# Nanobody edits against fatty acid binding protein 6

The target is fatty acid binding protein 6 from Estrildidae.

Target sequence: MAFSGKYEFEGDENYDAFVQKIGLPSDKVEMGRNCKIVTEVVQNGNDFTWTQHFPGGRTTTNTFTVGKEADMETMGGKKFKATVKMEDGKLVADFPNYRHTAEICGGKLVEISTSSGVVYKRTSKKIA

Starting nanobody, numbered sequentially along the chain: EVQLVESGGGLVQAGGSLRLSCVASGIIDGDSSRAWYRQPPGNERDWVATIGSSSTRYADSVKGRFTVSRDNAKNTLYLQMNSLEPEDTATYYCWDFDLFIWGQGTLVTVSS

Predicted complex (target, then binder):
């Protein structure tokens, strides 16, 4: 239950360096700049429902079980496969040249994206 | 299932040119954002160039020498590489930002 809650974006670190390093196209750079996502997490043991509410009203929901390959969906509706692991209290998704982690730190949801040695951090405060 | 297949790599002398191709072998969105990366021997995979629906971007190390383009009718992404230097020696990979897939790579060797 450590992750269960509703979290509202409150800030980030290193966005410009990260998007430049990964070569993110200009339209996606502007979409992601100070993107005020509200994240709802329902955790039942190893089973997660991870819902993201984006500015403009779009909502994306992903379900996964720790350690099992899951079908996932991006904000743009594109399908992909991922296995989410639990490591030292962190949820971890590894891809070639990209790593995403999520953890609860001080009651806040902290998400770290790493690519080619450059780290991007998002922090969201718990609101419910 | 979509696969990305790179081709056009080879041995070229410094100052020369090569054109790389990345063909998608399935149904893709013509507006998808795609990129070229390269991995020099013994190093991490580095971003080279990106083409989006309405823009292109280049790493500083290749600006003015490399041009990314695409032909949506052929489901093909191109990288025109001019004024090649030995430091451009790498395996070049095609990447799709929407599908999160890589190609298998094509080797470019630039000799002095």

The structures here are models, and every effect on binding is a prediction drawn from them, not a measurement.

## Binder contacts in CDR2 and CDR3

The first candidate makes the CDR2 edit Thr50His and ranks far worse than its parent, the starting nanobody. The binder's Thr50 hydrogen-bonds to the backbone of the target's Gly23 and rests against Pro25. With histidine, the model finds no reliable way to dock the binder. A small hydroxyl-bearing side chain can nestle against a backbone, and a ring probably cannot reproduce that fit.

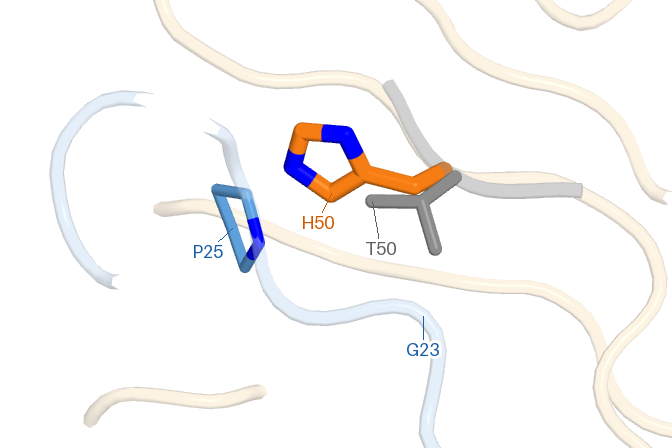
Thr50His near the target's Gly23 and Pro25, with the old side chain gray, the new one orange and target residues blue. The close-ups each come from a single predicted structure, whose polar contacts are dashed; the discussion ignores those that don't recur across predictions.

Asp98Trp and Leu99Arg, both in CDR3, are together expected to hurt binding badly. The parent's Asp98 forms a salt bridge with the target's Lys28 and lies against Lys78, while its Leu99 only grazes the target's Phe80. Removing an acid and adding a base near lysines may explain why no dependable complex emerges.

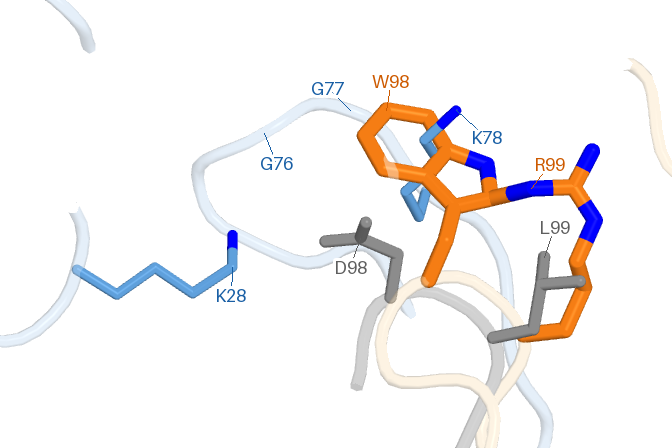
Asp98Trp and Leu99Arg overlaid on the parent's pose, near the target's Lys28 and Lys78.

A candidate with Thr50Ile, Ser55Gly, Arg57Trp and Phe100His underperforms severely in silico. The edits remove Thr50's hydroxyl, the Arg57 side chain that bonds to the backbone of the target's Leu24, and the Phe100 ring that sits on the target's Phe80. Ser55 hardly meets the target. The binder's placement becomes uncertain, and no single edit can be blamed.

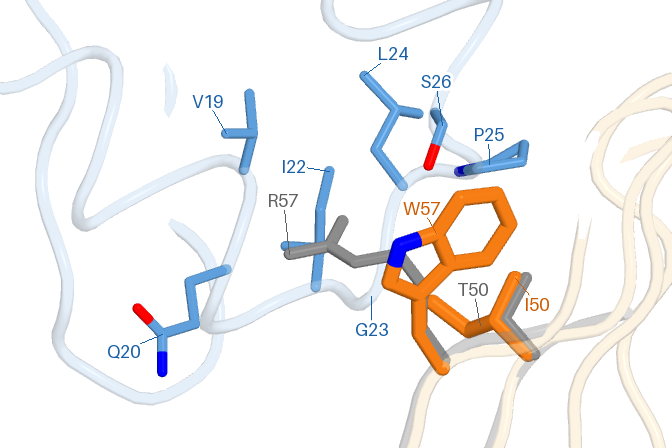
Arg57Trp and Thr50Ile overlaid on the parent's pose, beside the target's Gly23, Leu24 and Pro25.

## CDR1 and the target's Pro25

Ser33Asn, in CDR1, is computed to be favorable, and this candidate becomes the parent. Both serine and asparagine lie against the target's Pro25, so the local contact does not explain the gain. Elsewhere, the binder's framework residues Tyr37 and Glu44 gain hydrogen bonds to the target's Asn97 and Ser116 backbone, respectively. Meanwhile the binder's Arg45 loses its bond to Ser116, and its Asp29 and Asp98 let go of the target's Lys78. The edit may work by resettling the whole interface.

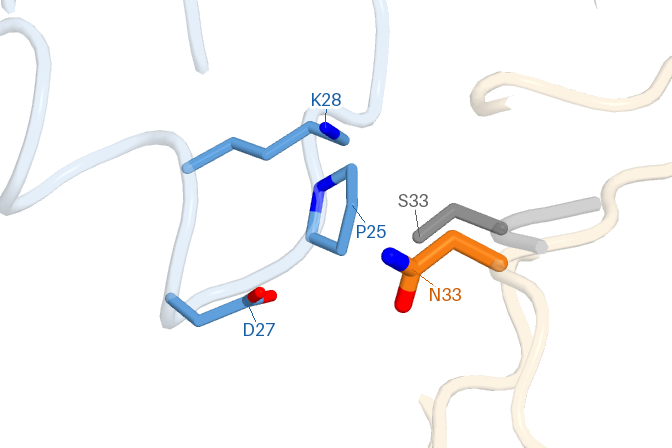
Ser33Asn near the target's Pro25, Asp27 and Lys28.

## CDR3, CDR2 and the target's Ile22 to Pro25 stretch

With Asn33Asp, Phe97Gly, Leu99Phe and Phe100Tyr, the binder is far less likely to bind, by the model. The parent's Phe97 covers the target's Gly23, Leu24 and Pro25, and glycine leaves nothing to fill that space. This is a plausible reason for the lack of a convincing pose, but the other edits also alter residues touching the target, at Pro25, Lys78, and Thr74 and Phe80.

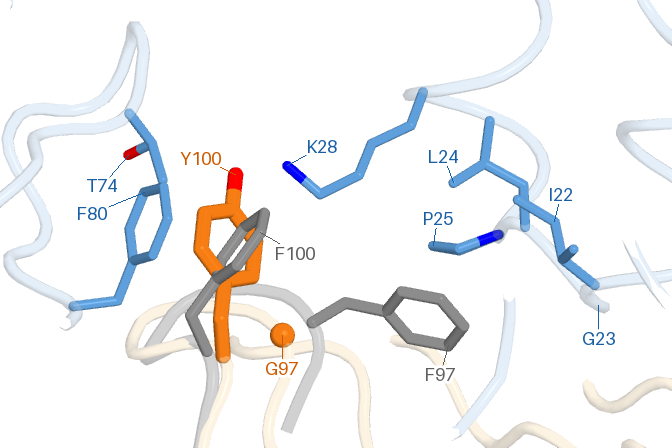
Phe100Tyr and Phe97Gly overlaid on the parent's pose, with the target's Gly23, Leu24, Pro25, Thr74 and Phe80.

Phe97Trp alone ranks about level with the parent and is not kept. Tryptophan preserves phenylalanine's contacts, reaches the target's Ile22, and hydrogen-bonds to the Gly23 backbone, as its ring NH allows. The site appears to accept a larger aromatic, but extra contacts need not improve predicted binding.

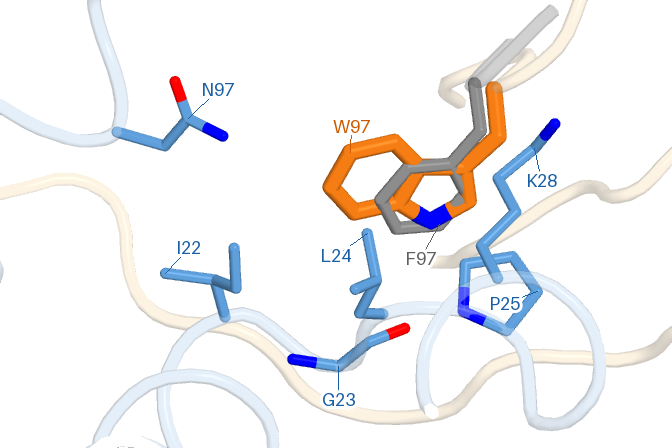
Phe97Trp beside the target's Ile22, Gly23, Leu24 and Pro25.

Pairing Phe97Trp with Phe100Leu is also computed to be neutral, so the parent stands. Trp97 makes the same added contacts, and Leu100 lies on the target's Thr74 and Phe80 just as phenylalanine does. Binder position 100 apparently does not require a ring.

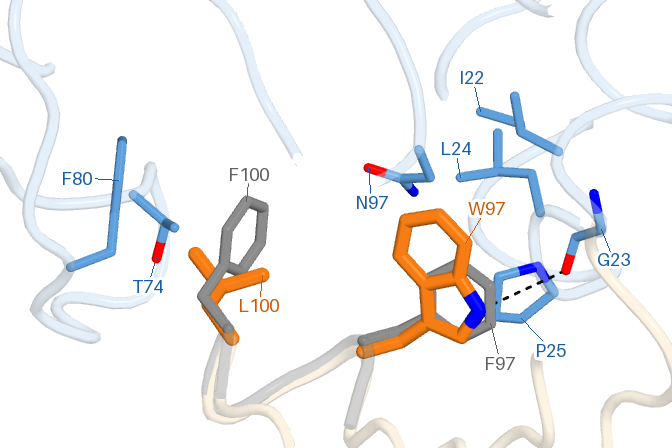
Phe97Trp and Phe100Leu with the target's Ile22 to Pro25, Thr74 and Phe80.

Thr50Leu with Asp98Asn is expected to hurt greatly. Leucine has no hydroxyl to offer the target's Gly23, and asparagine keeps aspartate's shape but lacks the charge that pairs with the target's Lys28. Either loss could be why the model cannot place the binder with confidence.

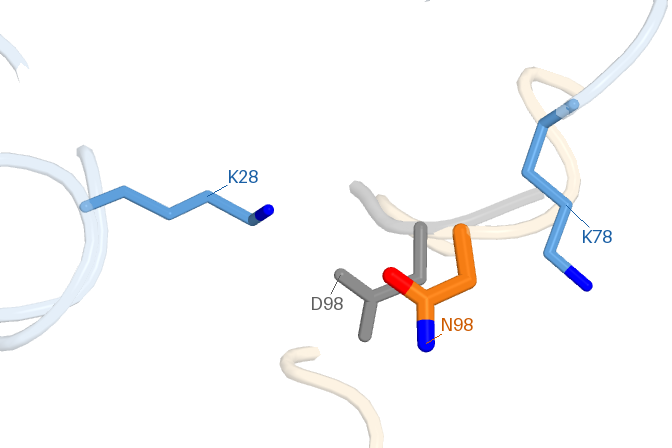
Asp98Asn overlaid on the parent's pose, near the target's Lys28 and Lys78.

The pair Phe97Ile and Phe100Met ranks far worse and yields no trustworthy pose. Both new side chains are hydrophobic, but neither is flat. Since binder position 100 tolerates leucine, suspicion falls more on Ile97, which may cover the target's Gly23 to Pro25 poorly.

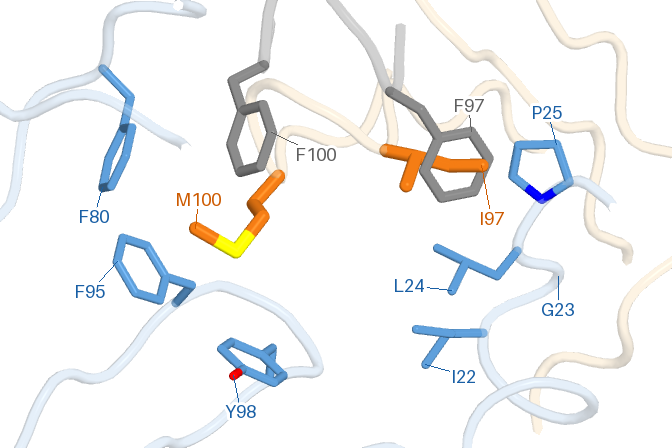
Phe97Ile and Phe100Met with the target's Gly23, Leu24, Pro25 and Phe80.

Combining Thr50Ala, Arg57Tyr, Tyr58Phe and Phe97Ile is computed to be strongly unfavorable. In this parent, Arg57 hydrogen-bonds to the target's Gln20 and Leu24 backbone, while Tyr58 only brushes Gln20. Thr50's hydroxyl and Phe97's ring go too, so several holds on one target stretch change at once, and no clear binding mode remains.

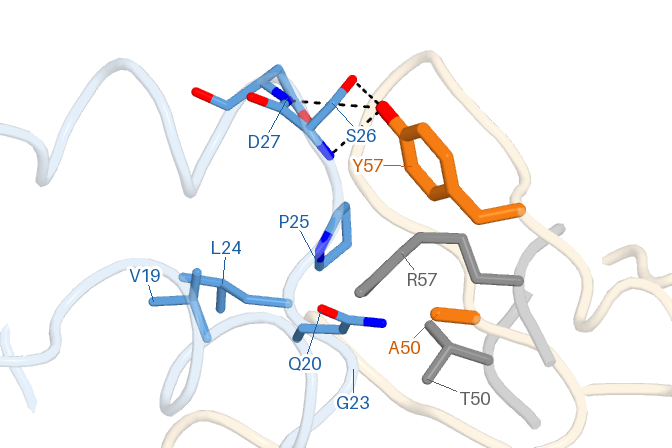
Arg57Tyr and Thr50Ala overlaid near the target's Gln20, Gly23, Leu24 and Pro25.

On its own, Arg57His underperforms by a wide margin in silico. The long arginine lies over the target's Gly23 and bonds to both Gln20 and Leu24. Histidine is shorter and mostly uncharged, and the docking becomes unreliable, suggesting that this parent depends on arginine's reach.

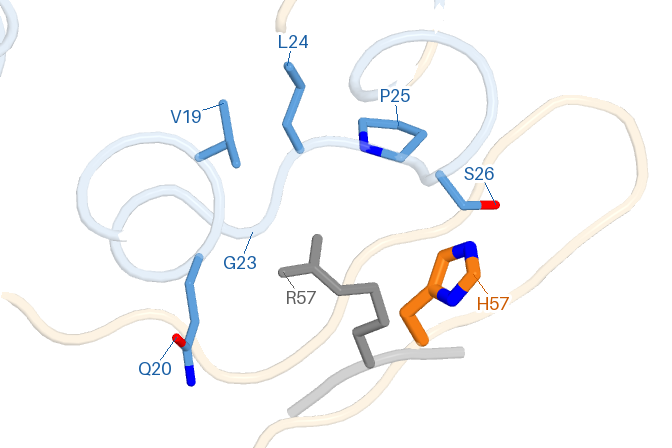
Arg57His near the target's Gln20, Gly23 and Leu24.

Phe97Met makes the binder much less likely to bind, by the model. Methionine still touches the target's Leu24 and Pro25 but leaves Gly23. The binder's Thr50, Arg57 and Asp98 pick up some packing, while its Tyr37 and Glu44 lose their bonds to the target's Asn97 and Ser116. A flexible chain seems a poor substitute for a broad ring lying over a glycine.

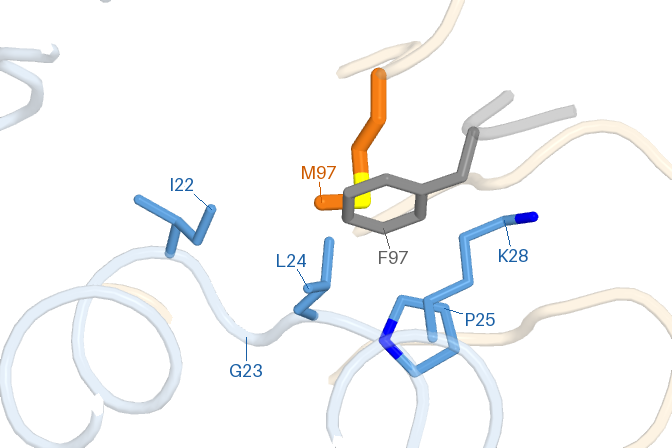
Phe97Met beside the target's Gly23, Leu24 and Pro25.

## CDR3 and the target's Lys28 and Lys78

A candidate carrying Ile28Thr, Arg57His, Phe97Trp and Leu99Asp outperforms the parent in silico and replaces it, with all four edits carried forward. Where Leu99 only leans on the target's Lys78, Asp99 forms a salt bridge with it. Trp97 again adds the target's Ile22 and the Gly23 hydrogen bond. His57 keeps only the bond to the target's Leu24, and binder position 28, in CDR1, has no lasting contact before or after.

The salt bridge is an appealing explanation, but no candidate isolates it. Arg57His alone is predicted to be very harmful and Phe97Trp alone neutral, so an edit's effect can depend on its company.

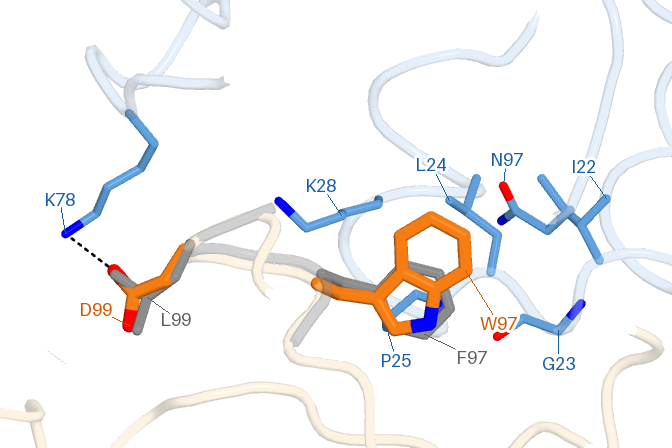
Phe97Trp and Leu99Asp with the target's Ile22 to Pro25 and Lys78.

Ser55Tyr, Trp97Asp, Asp98Tyr and Asp99Glu together rank far worse. They put a charge where the binder's tryptophan covers a largely nonpolar patch, remove the acid paired with the target's Lys28, lengthen the one paired with Lys78, and add bulk near the target's Ser26. Any of these could contribute to the absence of a credible complex.

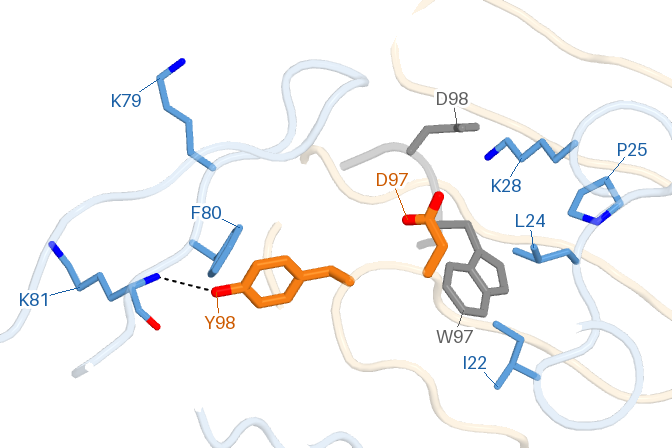
Trp97Asp and Asp98Tyr with the target's Ile22, Leu24, Pro25 and Lys28.

Asp98Asn with Asp99Leu is computed to be highly unfavorable. Both salt bridges disappear and the binder adopts a different pose, in which Asn98 rests against the target's Lys78 and Leu99 has no consistent partner. The acids probably help orient CDR3 between the target's lysines.

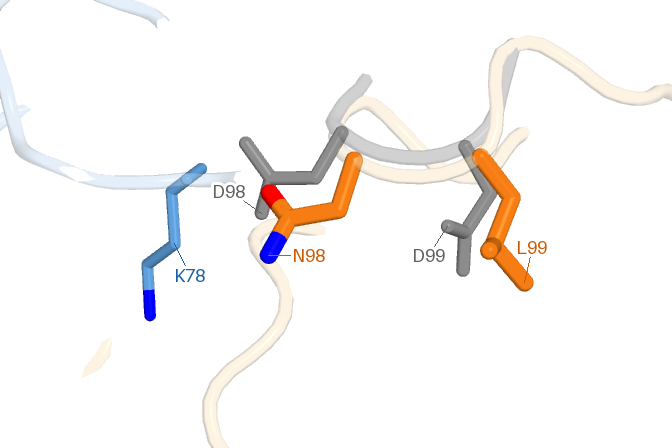
Asp98Asn and Asp99Leu near the target's Lys78, with the parent overlaid on the candidate's pose.

Ser55Gly and Phe100Val are expected to help, and both pass into the new parent. The binder's Phe100 now touches only the target's Thr74, whereas the compact valine also meets Lys78. Gly55 gives up a faint contact with the target's Ser26, and Trp97 loses its hydrogen bond to Gly23. Valine may fit better beside the lysine, or glycine may relax CDR2, but their effects cannot be separated.

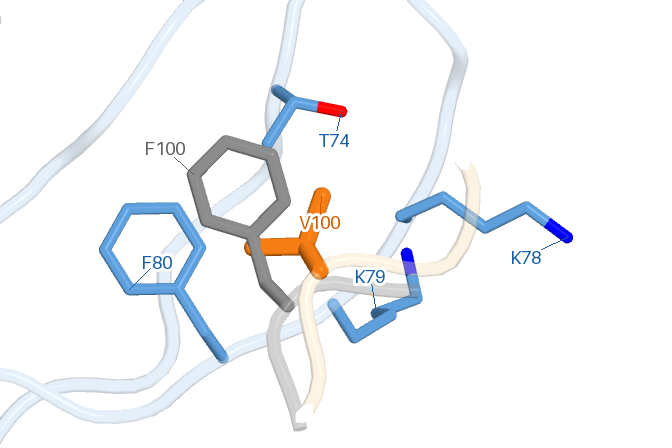
Phe100Val near the target's Thr74, Lys78 and Phe80.

With His57Ser, Tyr58Pro, Asp98Ala and Asp99Glu, the candidate underperforms heavily in silico and has no well-defined pose. His57 and Tyr58 scarcely touch the target in this parent, though proline could distort the binder's backbone. Alanine cannot pair with the target's Lys28, and glutamate may misplace the charge facing Lys78.

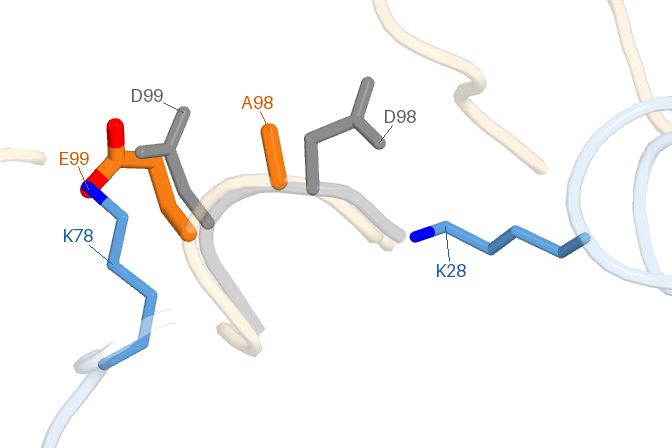
Asp98Ala and Asp99Glu overlaid on the parent's pose, near the target's Lys28 and Lys78.

Thr50Asn with Trp97His is far less likely to bind, by the model, which cannot settle on a pose. The parent's Trp97 spans the target's Ile22 to Pro25 and reaches Lys28, and histidine offers a smaller, more polar ring. Asparagine can donate a hydrogen bond, but perhaps not with Thr50's geometry toward the target's Gly23.

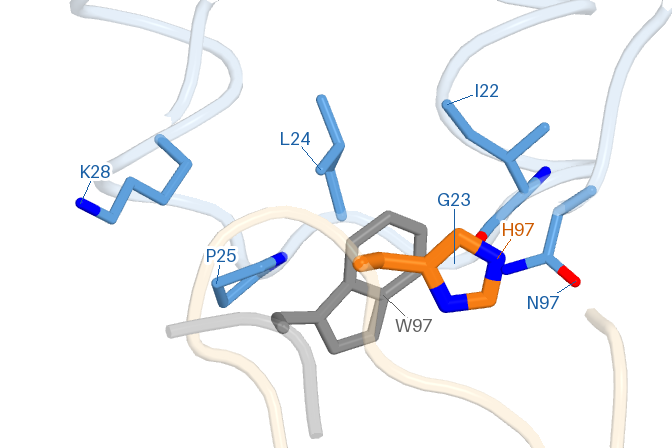
Trp97His beside the target's Ile22 to Pro25 and Lys28.

## The whole interface

The best design overall carries Ile28Thr, Ser33Asn, Ser55Gly, Arg57His, Phe97Trp, Leu99Asp and Phe100Val. It ranks far better than the starting nanobody, and its interface is predicted with confidence.

Final sequence: EVQLVESGGGLVQAGGSLRLSCVASGITDGDSNRAWYRQPPGNERDWVATIGSSGTHYADSVKGRFTVSRDNAKNTLYLQMNSLEPEDTATYYCWDWDDVIWGQGTLVTVSS

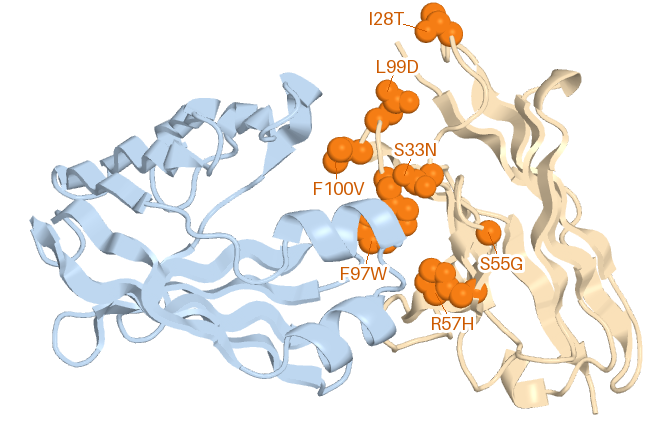
The final complex, with the target pale blue, the binder pale orange and side chains that differ from the start as orange spheres.

The predictions favor a large aromatic, phenylalanine or tryptophan, at binder position 97 to cover the target's Ile22 to Pro25 stretch, with Thr50 bonding to the Gly23 backbone. They favor aspartates at binder positions 98 and 99, facing the target's Lys28 and Lys78. A hydrophobic residue as small as valine suffices at binder position 100, and the binder's Asn33 lies on the target's Pro25 and, in the final model, bonds to Asp27.

The binder's framework shares the load. Its Tyr37 and Trp47 meet the target around Ile22, its Tyr37, Arg45 and Trp102 cover the target's Pro96 and Asn97, and its Glu44 and Asp46 bond to the target's Ser116.

The models argue against smaller or nonaromatic side chains at binder position 97, and against replacing Thr50 or neutralizing Asp98, though much of that evidence comes from combined edits. Histidine at binder position 57 is tolerated only alongside other changes, so such edits are best judged in the design that will carry them.